# Designing a minibinder against a Rieske protein

The target was a Rieske 2Fe-2S domain-containing protein from Xenophilus azovorans.

Target sequence: MSTTPRIDPVDQRLETGLQDVWHAVCPSGFIQERPVSLRRFGYRLALWRGADGQVHALEDRCPHRGAPLSQGVTMGDRLSCPYHGVEVRCDGVVTSVPGSPGCKLEGQKATRSFHVREVAGAVFLYNASEPVDEPPPLVLPEQ

Starting binder: GDLIEAYRELERGEISIEEFLEKIKKFDDLEKIAEFGRSLSIKEAISLLDKIFRNMGPDDPEVDRFADYIFPFPFYKQ

The predicted pose of the binder on its target:
């Protein structure tokens, strides 16, 4: 019996998207204070506009039990998980675990975060293959 | 026709966004899909994004997968 998996090359490449480039992911007007869920790069993402007007993006998965963060509430630069109120900051750090204060999860970066830019009415995310402190500049094509 | 021609048909209203996406889903040349995305002006890309977002729903896995190759903007240092 063959154990060699058959992988469609198109499907395989589509799972991750083009890496190490900026992607336009949605119009700016779709992102307000309430979190929005969307799928890109093989992730379910939660996007929201923080109190400072900046758009933030996290994997839409609470590190506690995997609840969708996009179904929670915005608290400035963080989202509060809908099930147990775990708070995750826009850089992916868990800042509060109300059911277990002081547990090891608090203070840990436990949720994937993304670099975000807004340009020309669109939200761009950088699809990094490895964590970077500063992504390359977003330079729009001349048109 | 190719991807650019399909896009022009969409712009002219000759096909729907659903028909456009069905045409491009049949391509197995991801380099051509990525080249198409890079050929759009920012205004064209945003307009196409808006049509996709409004017409196909944000969690359609076929649309989300192809969008990762339609809208990359490889703006690393040149």
């Amino acid at each position: 019996m063959s154990t060699t998996p058959r992988i469609d090359p198109v499907d395989q490449r589509l799972e991750t998207g083009l890496q190490d480039v900026w992607h336009a992911v949605c119009p700016s007007g779709f992102i307000q204070e309430r979190p929005v869920s969307l799928r890109r790069f093989g992730y379910r993402l939660a996007l929201w506009r923080g109190a400072d007007g900046q758009v933030h993006a996290l994997e839409d998965r609470c590190p506690h039990r995997g609840a969708p963060l996009s179904q929670g509430v915005t608290m400035g630069d963080r989202l509060s998980c809908p099930y147990h109120g775990v708070e995750v900051r826009c850089d992916g750090v868990v800042t509060s675990v109300p059911g277990s204060p002081g547990c090891k999860l608090e203070g840990q970066k436990a949720t994937r975060s993304f670099h975000v830019r807004e340009v020309a009415g669109a939200v761009f995310l950088y699809n990094a293959s490895e964590p970077v402190d500063e992504p390359p500049p977003l330079v729009l094509p001349e048109q | 026709g190719d991807l650019i021609e399909a896009y022009r048909e969409l712009e002219r209203g000759e096909i729907s966004i659903e028909e456009f996406l069905e045409k491009i889903k049949k391509f197995d040349d991801l380099e051509k899909i990525a080249e198409f995305g890079r050929s759009l002006s920012i205004k064209e890309a945003i307009s196409l994004l808006d049509k996709i977002f409004r017409n196909m729903g944000p969690d359609d896995p076929e649309v989300d997968r192809f969008a990762d190759y339609i809208f990359p903007f490889p703006f690393y240092k040149q």

All structures and binding outcomes described here came from computation, not experiment.

## Round 1: F53->D

In the starting design, the first template, binder F53 projected from helix 4 against target C26, F30 and L38. Replacing it with aspartate was predicted to weaken binding greatly, and no reliable pose emerged. The likely cause was the exchange of a large nonpolar ring for a short, charged group that is costly to bury among hydrophobic residues.

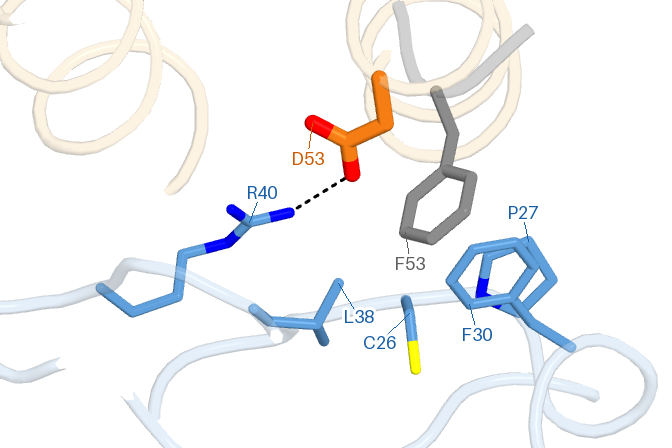
F53->D near target C26, F30 and L38, with the old side chain gray, the new one orange and target residues blue. These views use one predicted model apiece and draw its polar contacts as dashes; some don't hold up in repeat predictions, and the text doesn't count them.

## Round 2: F53->Y + F71->Y

This pair added hydroxyl groups to binder F53 and to F71, a loop residue that rested on target A24 and shared a backbone hydrogen bond with it. Predicted binding was weaker, and the binder's placement became uncertain. Either hydroxyl might have been crowded or left without a partner, but their effects could not be separated.

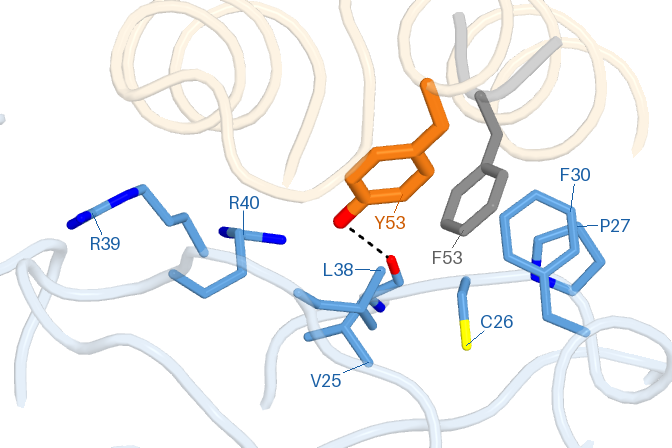
F53->Y beside target C26, F30 and L38.

## Round 3: L30->F + L40->Y + F75->L

Binder L30, in helix 3, touched target R13. Of the two loop residues, L40 made no lasting contact and F75 only grazed target P141. The modelled interface deteriorated. With no dependable structure to inspect, the loss could not be assigned to any one mutation.

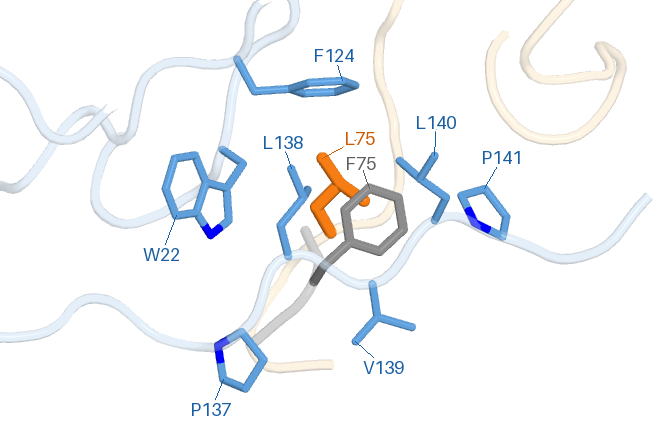
F75->L near target F124, L140 and P141.

## Round 4: L49->Y + R65->M

Binder L49, in helix 4, lay across the target strand at A24, V25 and C26. R65, in helix 5, formed a salt bridge with target D11 and touched L14. The variant was predicted to bind more weakly and had no well-defined pose. Methionine could not preserve the salt bridge, and tyrosine may have fitted the strand poorly; either could have contributed.

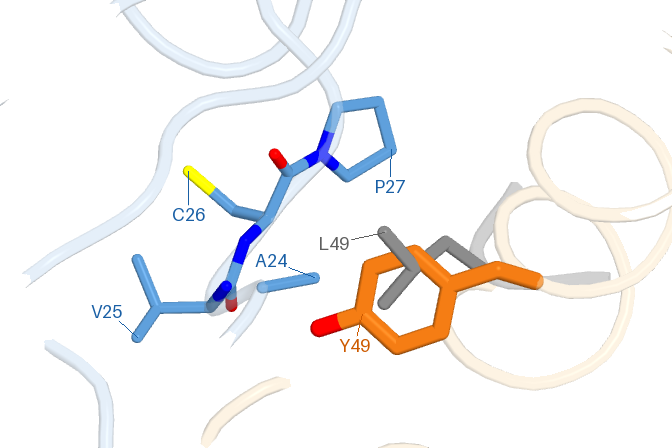
L49->Y against target A24, V25 and C26.

## Round 5: F75->I

Here binder F75, with its marginal contact to target P141, was changed alone. Predicted binding weakened, leaving the pose in doubt. So faint a contact did not explain the result. The ring may have supported the loop's shape or covered nearby nonpolar surface in a way that a smaller aliphatic side chain could not.

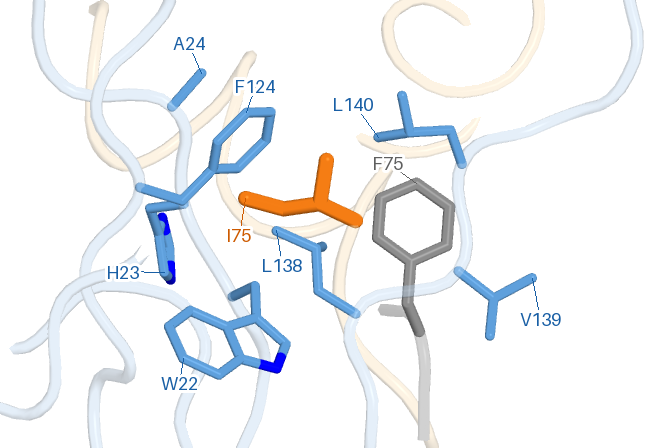
F75->I laid onto the earlier design's pose, near target W22, F124 and L140.

## Round 6: I46->R + R54->E

Both binder positions lay in helix 4, I46 against target A120 and A122, and R54 against target F30. Together the mutations were predicted to weaken binding, and no convincing complex formed. A long, charged arginine seemed a poor match for two alanines, although the charge reversal at 54 could also have been responsible.

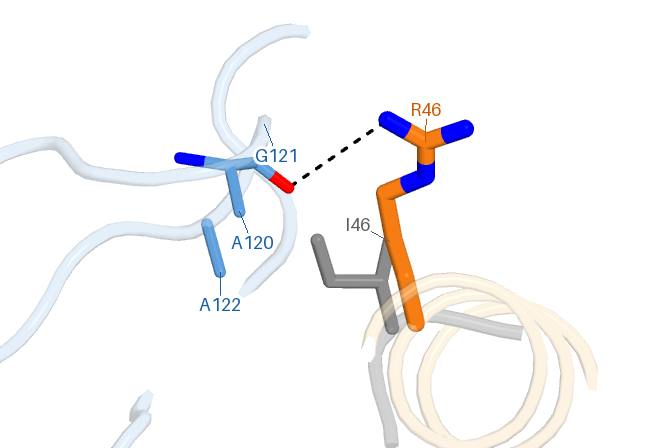
I46->R beside target A120, G121 and A122.

## Round 7: L30->M + F71->W + F75->V

These mutations revisited binder L30, F71 and F75, which met target R13, A24 and, faintly, P141. The modelled interface deteriorated, with no trustworthy pose. Losing the ring at 75 was a plausible cause, given round 5, but the methionine and the bulkier tryptophan could not be cleared.

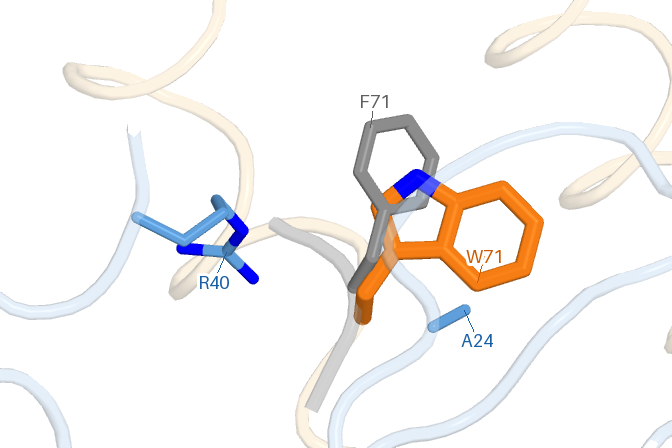
F71->W near target A24 and R40.

## Round 8: D68->N + F73->I

Binder D68, in helix 5, formed a salt bridge with target R40, hydrogen-bonded to H23 and the F41 backbone, and touched G17. Loop residue F73 paired its backbone with target W22 and covered A24 and F124. Predicted binding was essentially unchanged, so the template was retained.

N68 hydrogen-bonded to target R40 and the backbones of E15 and F41, while I73 kept the W22 pairing and F124 contact. The new bonds may have offset the missing salt bridge and losses elsewhere, including binder Y69's bond to target R13.

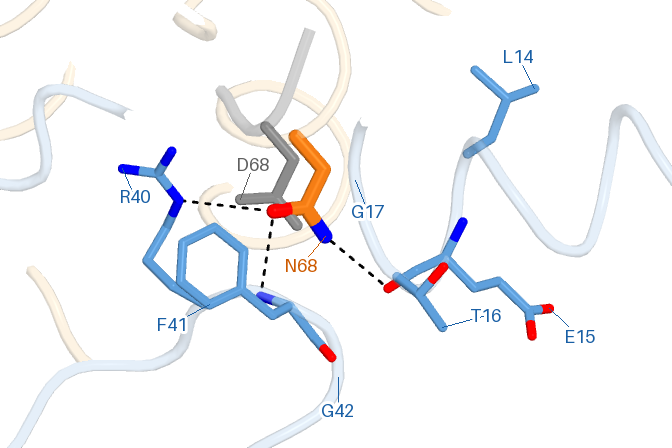
D68->N among target E15, G17, R40 and F41.

## Round 9: L49->F + F53->I

Binder L49 covered target A24 through C26, and F53 covered C26, F30 and L38. Moving the aromatic ring from one position to the other left predicted binding about the same, and the pair was not adopted.

The pose shifted, with F49 touching target V25 and C26, and I53 touching C26 and F30. Binder D64 gained a salt bridge with target R40 as A67 lost its bond to that residue. The patch apparently tolerated different shapes when both side chains stayed nonpolar.

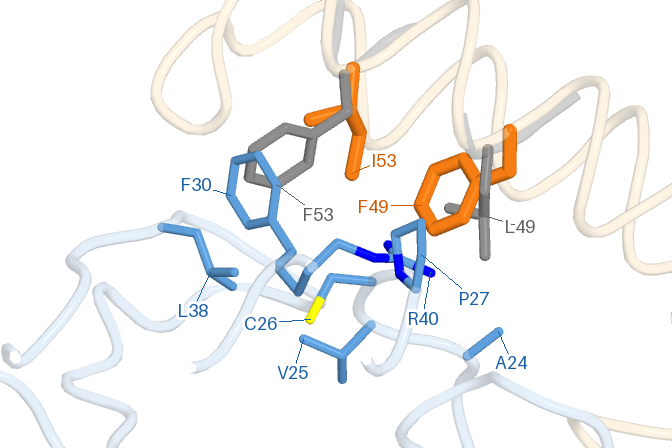
L49->F + F53->I against target V25, C26 and F30.

## Round 10: S41->K + F71->I + K77->I

Among these binder loop residues, S41 touched target Q143, F71 lay on target A24, and K77 had no consistent partner. The variant was predicted to bind more weakly and could not be placed with confidence. Every replacement of F71 had now accompanied a loss, suggesting a preference for phenylalanine, though none had been tested alone.

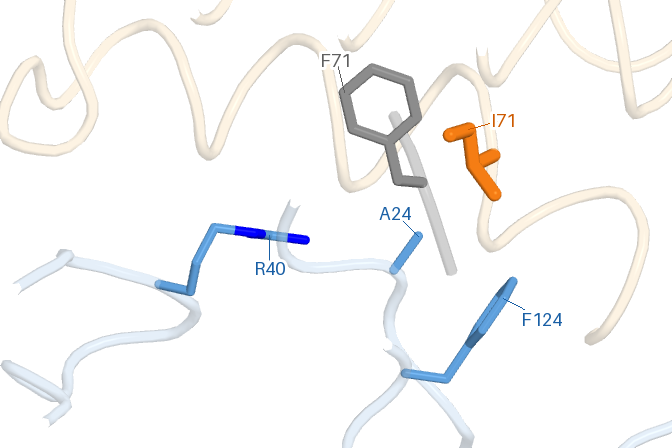
F71->I near target A24, R40 and F124.

## Round 11: D64->N + A67->M

In binder helix 5, D64 touched target R39, and the backbone of A67 hydrogen-bonded to target R40. The modelled interface improved, and this variant became the template.

N64 formed a hydrogen bond to the R39 backbone, while M67 kept the bond to R40 and added packing against it. An amide can donate a hydrogen bond where a carboxylate cannot, and methionine can lie along the nonpolar stem of arginine. Either or both may have outweighed the packing lost elsewhere.

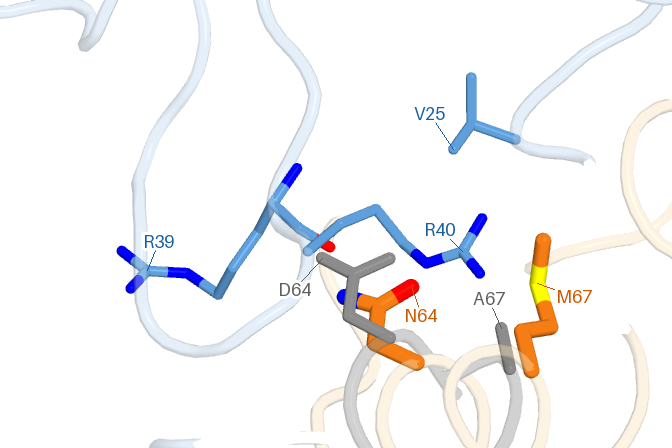
D64->N + A67->M beside target R39 and R40.

## Round 12: I42->F + M67->Q

Binder I42, in helix 4, touched target L140, and the new M67 leaned on target R40. Predicted binding was weaker than the template's, with no reliable pose. Phenylalanine may have been too bulky at 42, or polar glutamine less suited than methionine to the arginine stem.

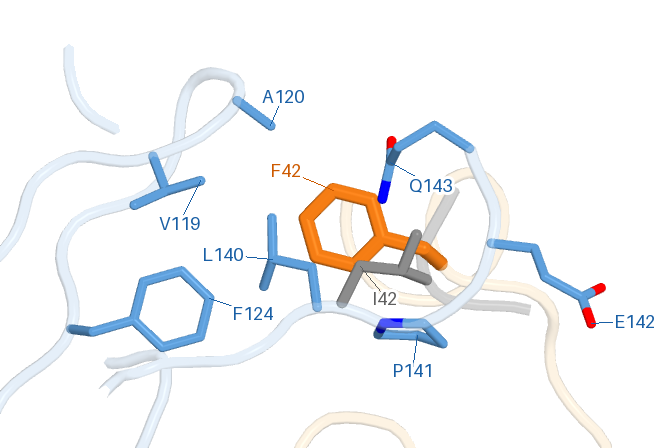
I42->F near target F124, L140 and Q143.

## Round 13: I42->T + D68->N

This round made binder I42, next to target L140, smaller and more polar, and again removed the charge of D68, the salt-bridge partner of target R40. The combination was predicted to strengthen binding and was carried forward.

T42 touched target Q143, and N68 hydrogen-bonded to the backbones of L14, E15 and F41. Binder F75 also settled against target A24 and F124. Asparagine's ability to both donate and accept hydrogen bonds probably suited the exposed backbone, but it had brought no net gain with a different partner in round 8, so it could not take sole credit.

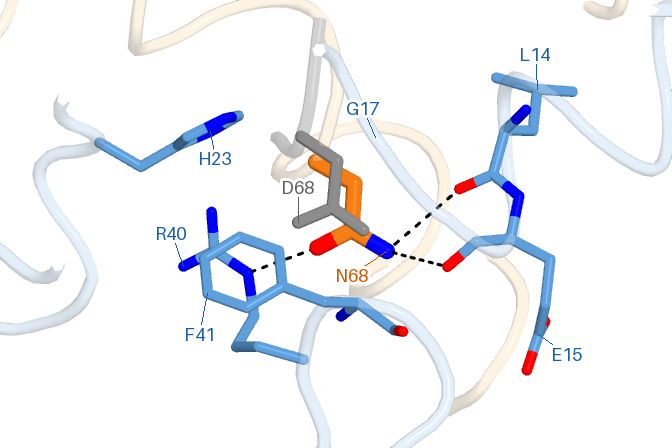
D68->N surrounded by target L14, E15, R40 and F41.

## Round 14: F66->R

Binder F66, in helix 5, had touched target L14 at the start but no longer made a steady contact. With arginine there, the design was predicted to bind more tightly, and it became the template.

R66 packed against L14. Binder R65 gained contact with target E15, and N68 and Y69 with G17, although N68 lost bonds to H23 and F41. Arginine probably suited this position because its stem could meet the leucine while its charged tip stayed in water.

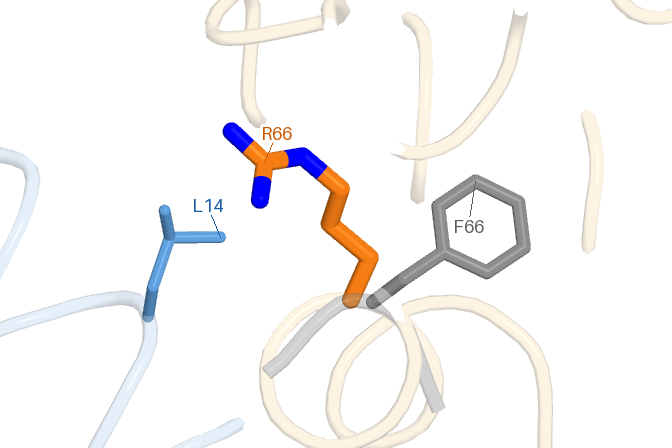
F66->R next to target L14.

## Round 15: P58->R + M67->D

Binder P58, in a loop, touched target L38, while M67 packed against and hydrogen-bonded to target R40. The modelled interface deteriorated sharply, and no credible pose remained. Placing an acid near target R39 and R40 was evidently no guarantee of a gain. Lost methionine packing, a loop loosened by removing proline, or both could have been responsible.

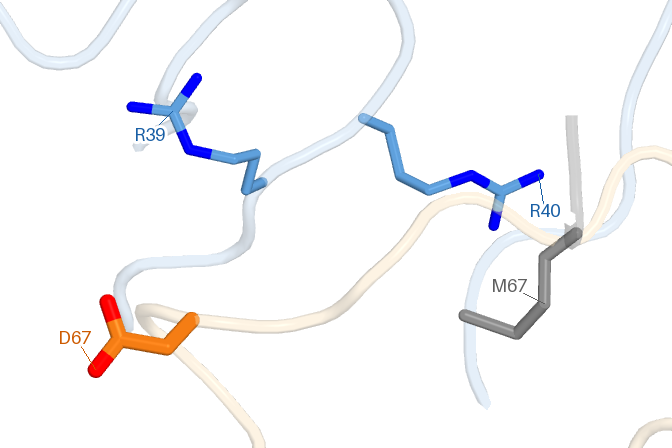
M67->D laid onto the earlier design's pose, beside target R39 and R40.

## Round 16: P72->A + F73->I + Y76->K

In the binder's C-terminal loop, P72 touched target L18 and H23. F73 paired with the target W22 backbone and contacted A24, F124, L140 and P141, whereas Y76 had no regular partner. Predicted binding was stronger, and all three mutations entered the template.

A72 kept proline's contacts. I73 preserved the backbone pairing and packed against target W22, F124 and L138, while K76 only brushed P141. Binder N68 regained its bond to target F41 and Q78 reached Q143, though M67 lost its packing on R40. Removing proline may have let the loop seat isoleucine better, but no mutation was isolated.

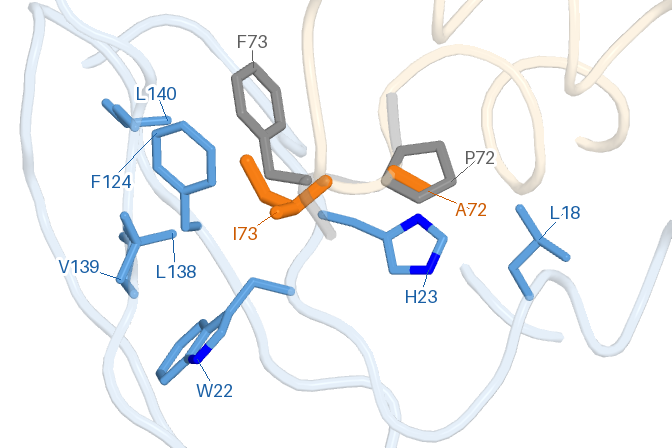
P72->A + F73->I against target L18, W22, H23, F124 and L138.

## Round 17: Y69->F

Binder Y69, in helix 5, hydrogen-bonded to the target R13 backbone and lay against R13, L14, G17 and L18. Removing its hydroxyl made no appreciable difference to predicted binding, and tyrosine stayed. F69 kept the packing without the hydrogen bond, suggesting that the ring supplied most of this position's value.

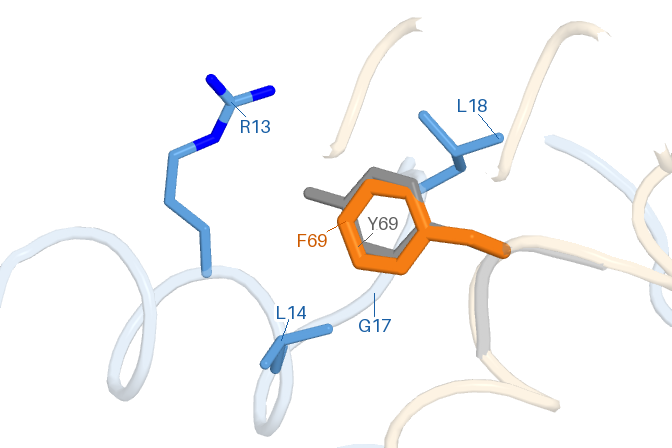
Y69->F against target R13, L14, G17 and L18.

## Round 18: L49->Y + N64->E

Binder L49 spanned target A24 through P27, and N64 hydrogen-bonded to the target R39 backbone. This variant was predicted to bind far more weakly and was discarded.

Y49 kept the packing and added hydrogen bonds to target R40 and the V25 and C26 backbones. However, E64 scarcely reached R39 or R40, binder M67 lost its bond to R40, and I46 left target A122. The new bonds apparently did not repay this disruption, though the blame could not be divided between the mutations.

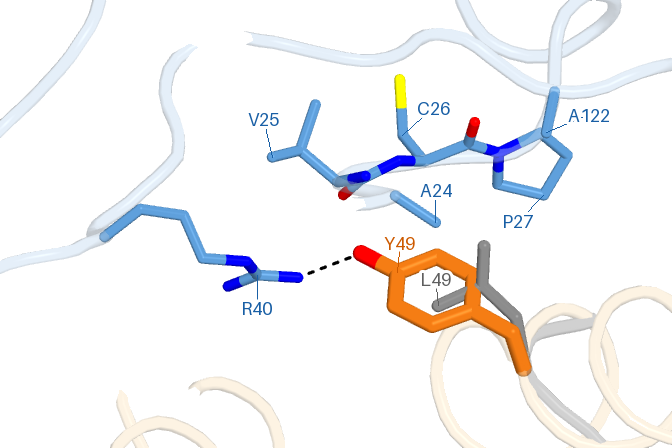
L49->Y near target V25, C26 and R40.

## What the target wants from a binder

The best design came from round 16 and carried I42->T + D64->N + F66->R + A67->M + D68->N + P72->A + F73->I + Y76->K. Its modelled pose was confident, and its predicted binding was much stronger than that of the starting design.

Final binder: GDLIEAYRELERGEISIEEFLEKIKKFDDLEKIAEFGRSLSTKEAISLLDKIFRNMGPDDPEVNRRMNYIFAIPFKKQ

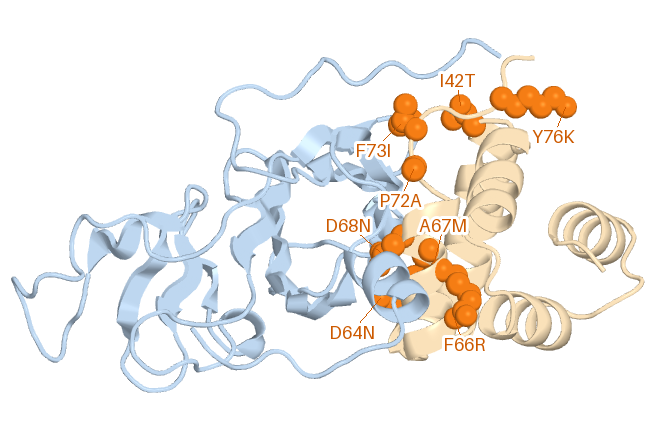
The final complex, with the target pale blue, the binder pale orange and side chains that differ from the start as orange spheres.

On binder helix 4, the predictions favored nonpolar residues at 46, 49 and 53, facing target A122 and the surface formed by A24 through P27, F30 and L38. Small, polar threonine was accommodated at 42.

On helix 5, they favored asparagines at 64 and 68, bonded to the target backbone, and methionine at 67 beside target R40. Arginine at 66 and an aromatic ring at 69 covered target L14, while binder R65 paired with target E15.

In the final loop, the favored design paired the backbones of F71 and I73 with target A24 and W22. A72 met target L18 and H23, and I73 and F75 covered the hydrophobic surface around target F124.

The clearest changes to avoid were aspartate at 53 and loss of the ring at 75. Evidence from combined mutations also argued against tyrosine at 49, arginine at 46, glutamate at 64, polar side chains at 67 and replacement of F71.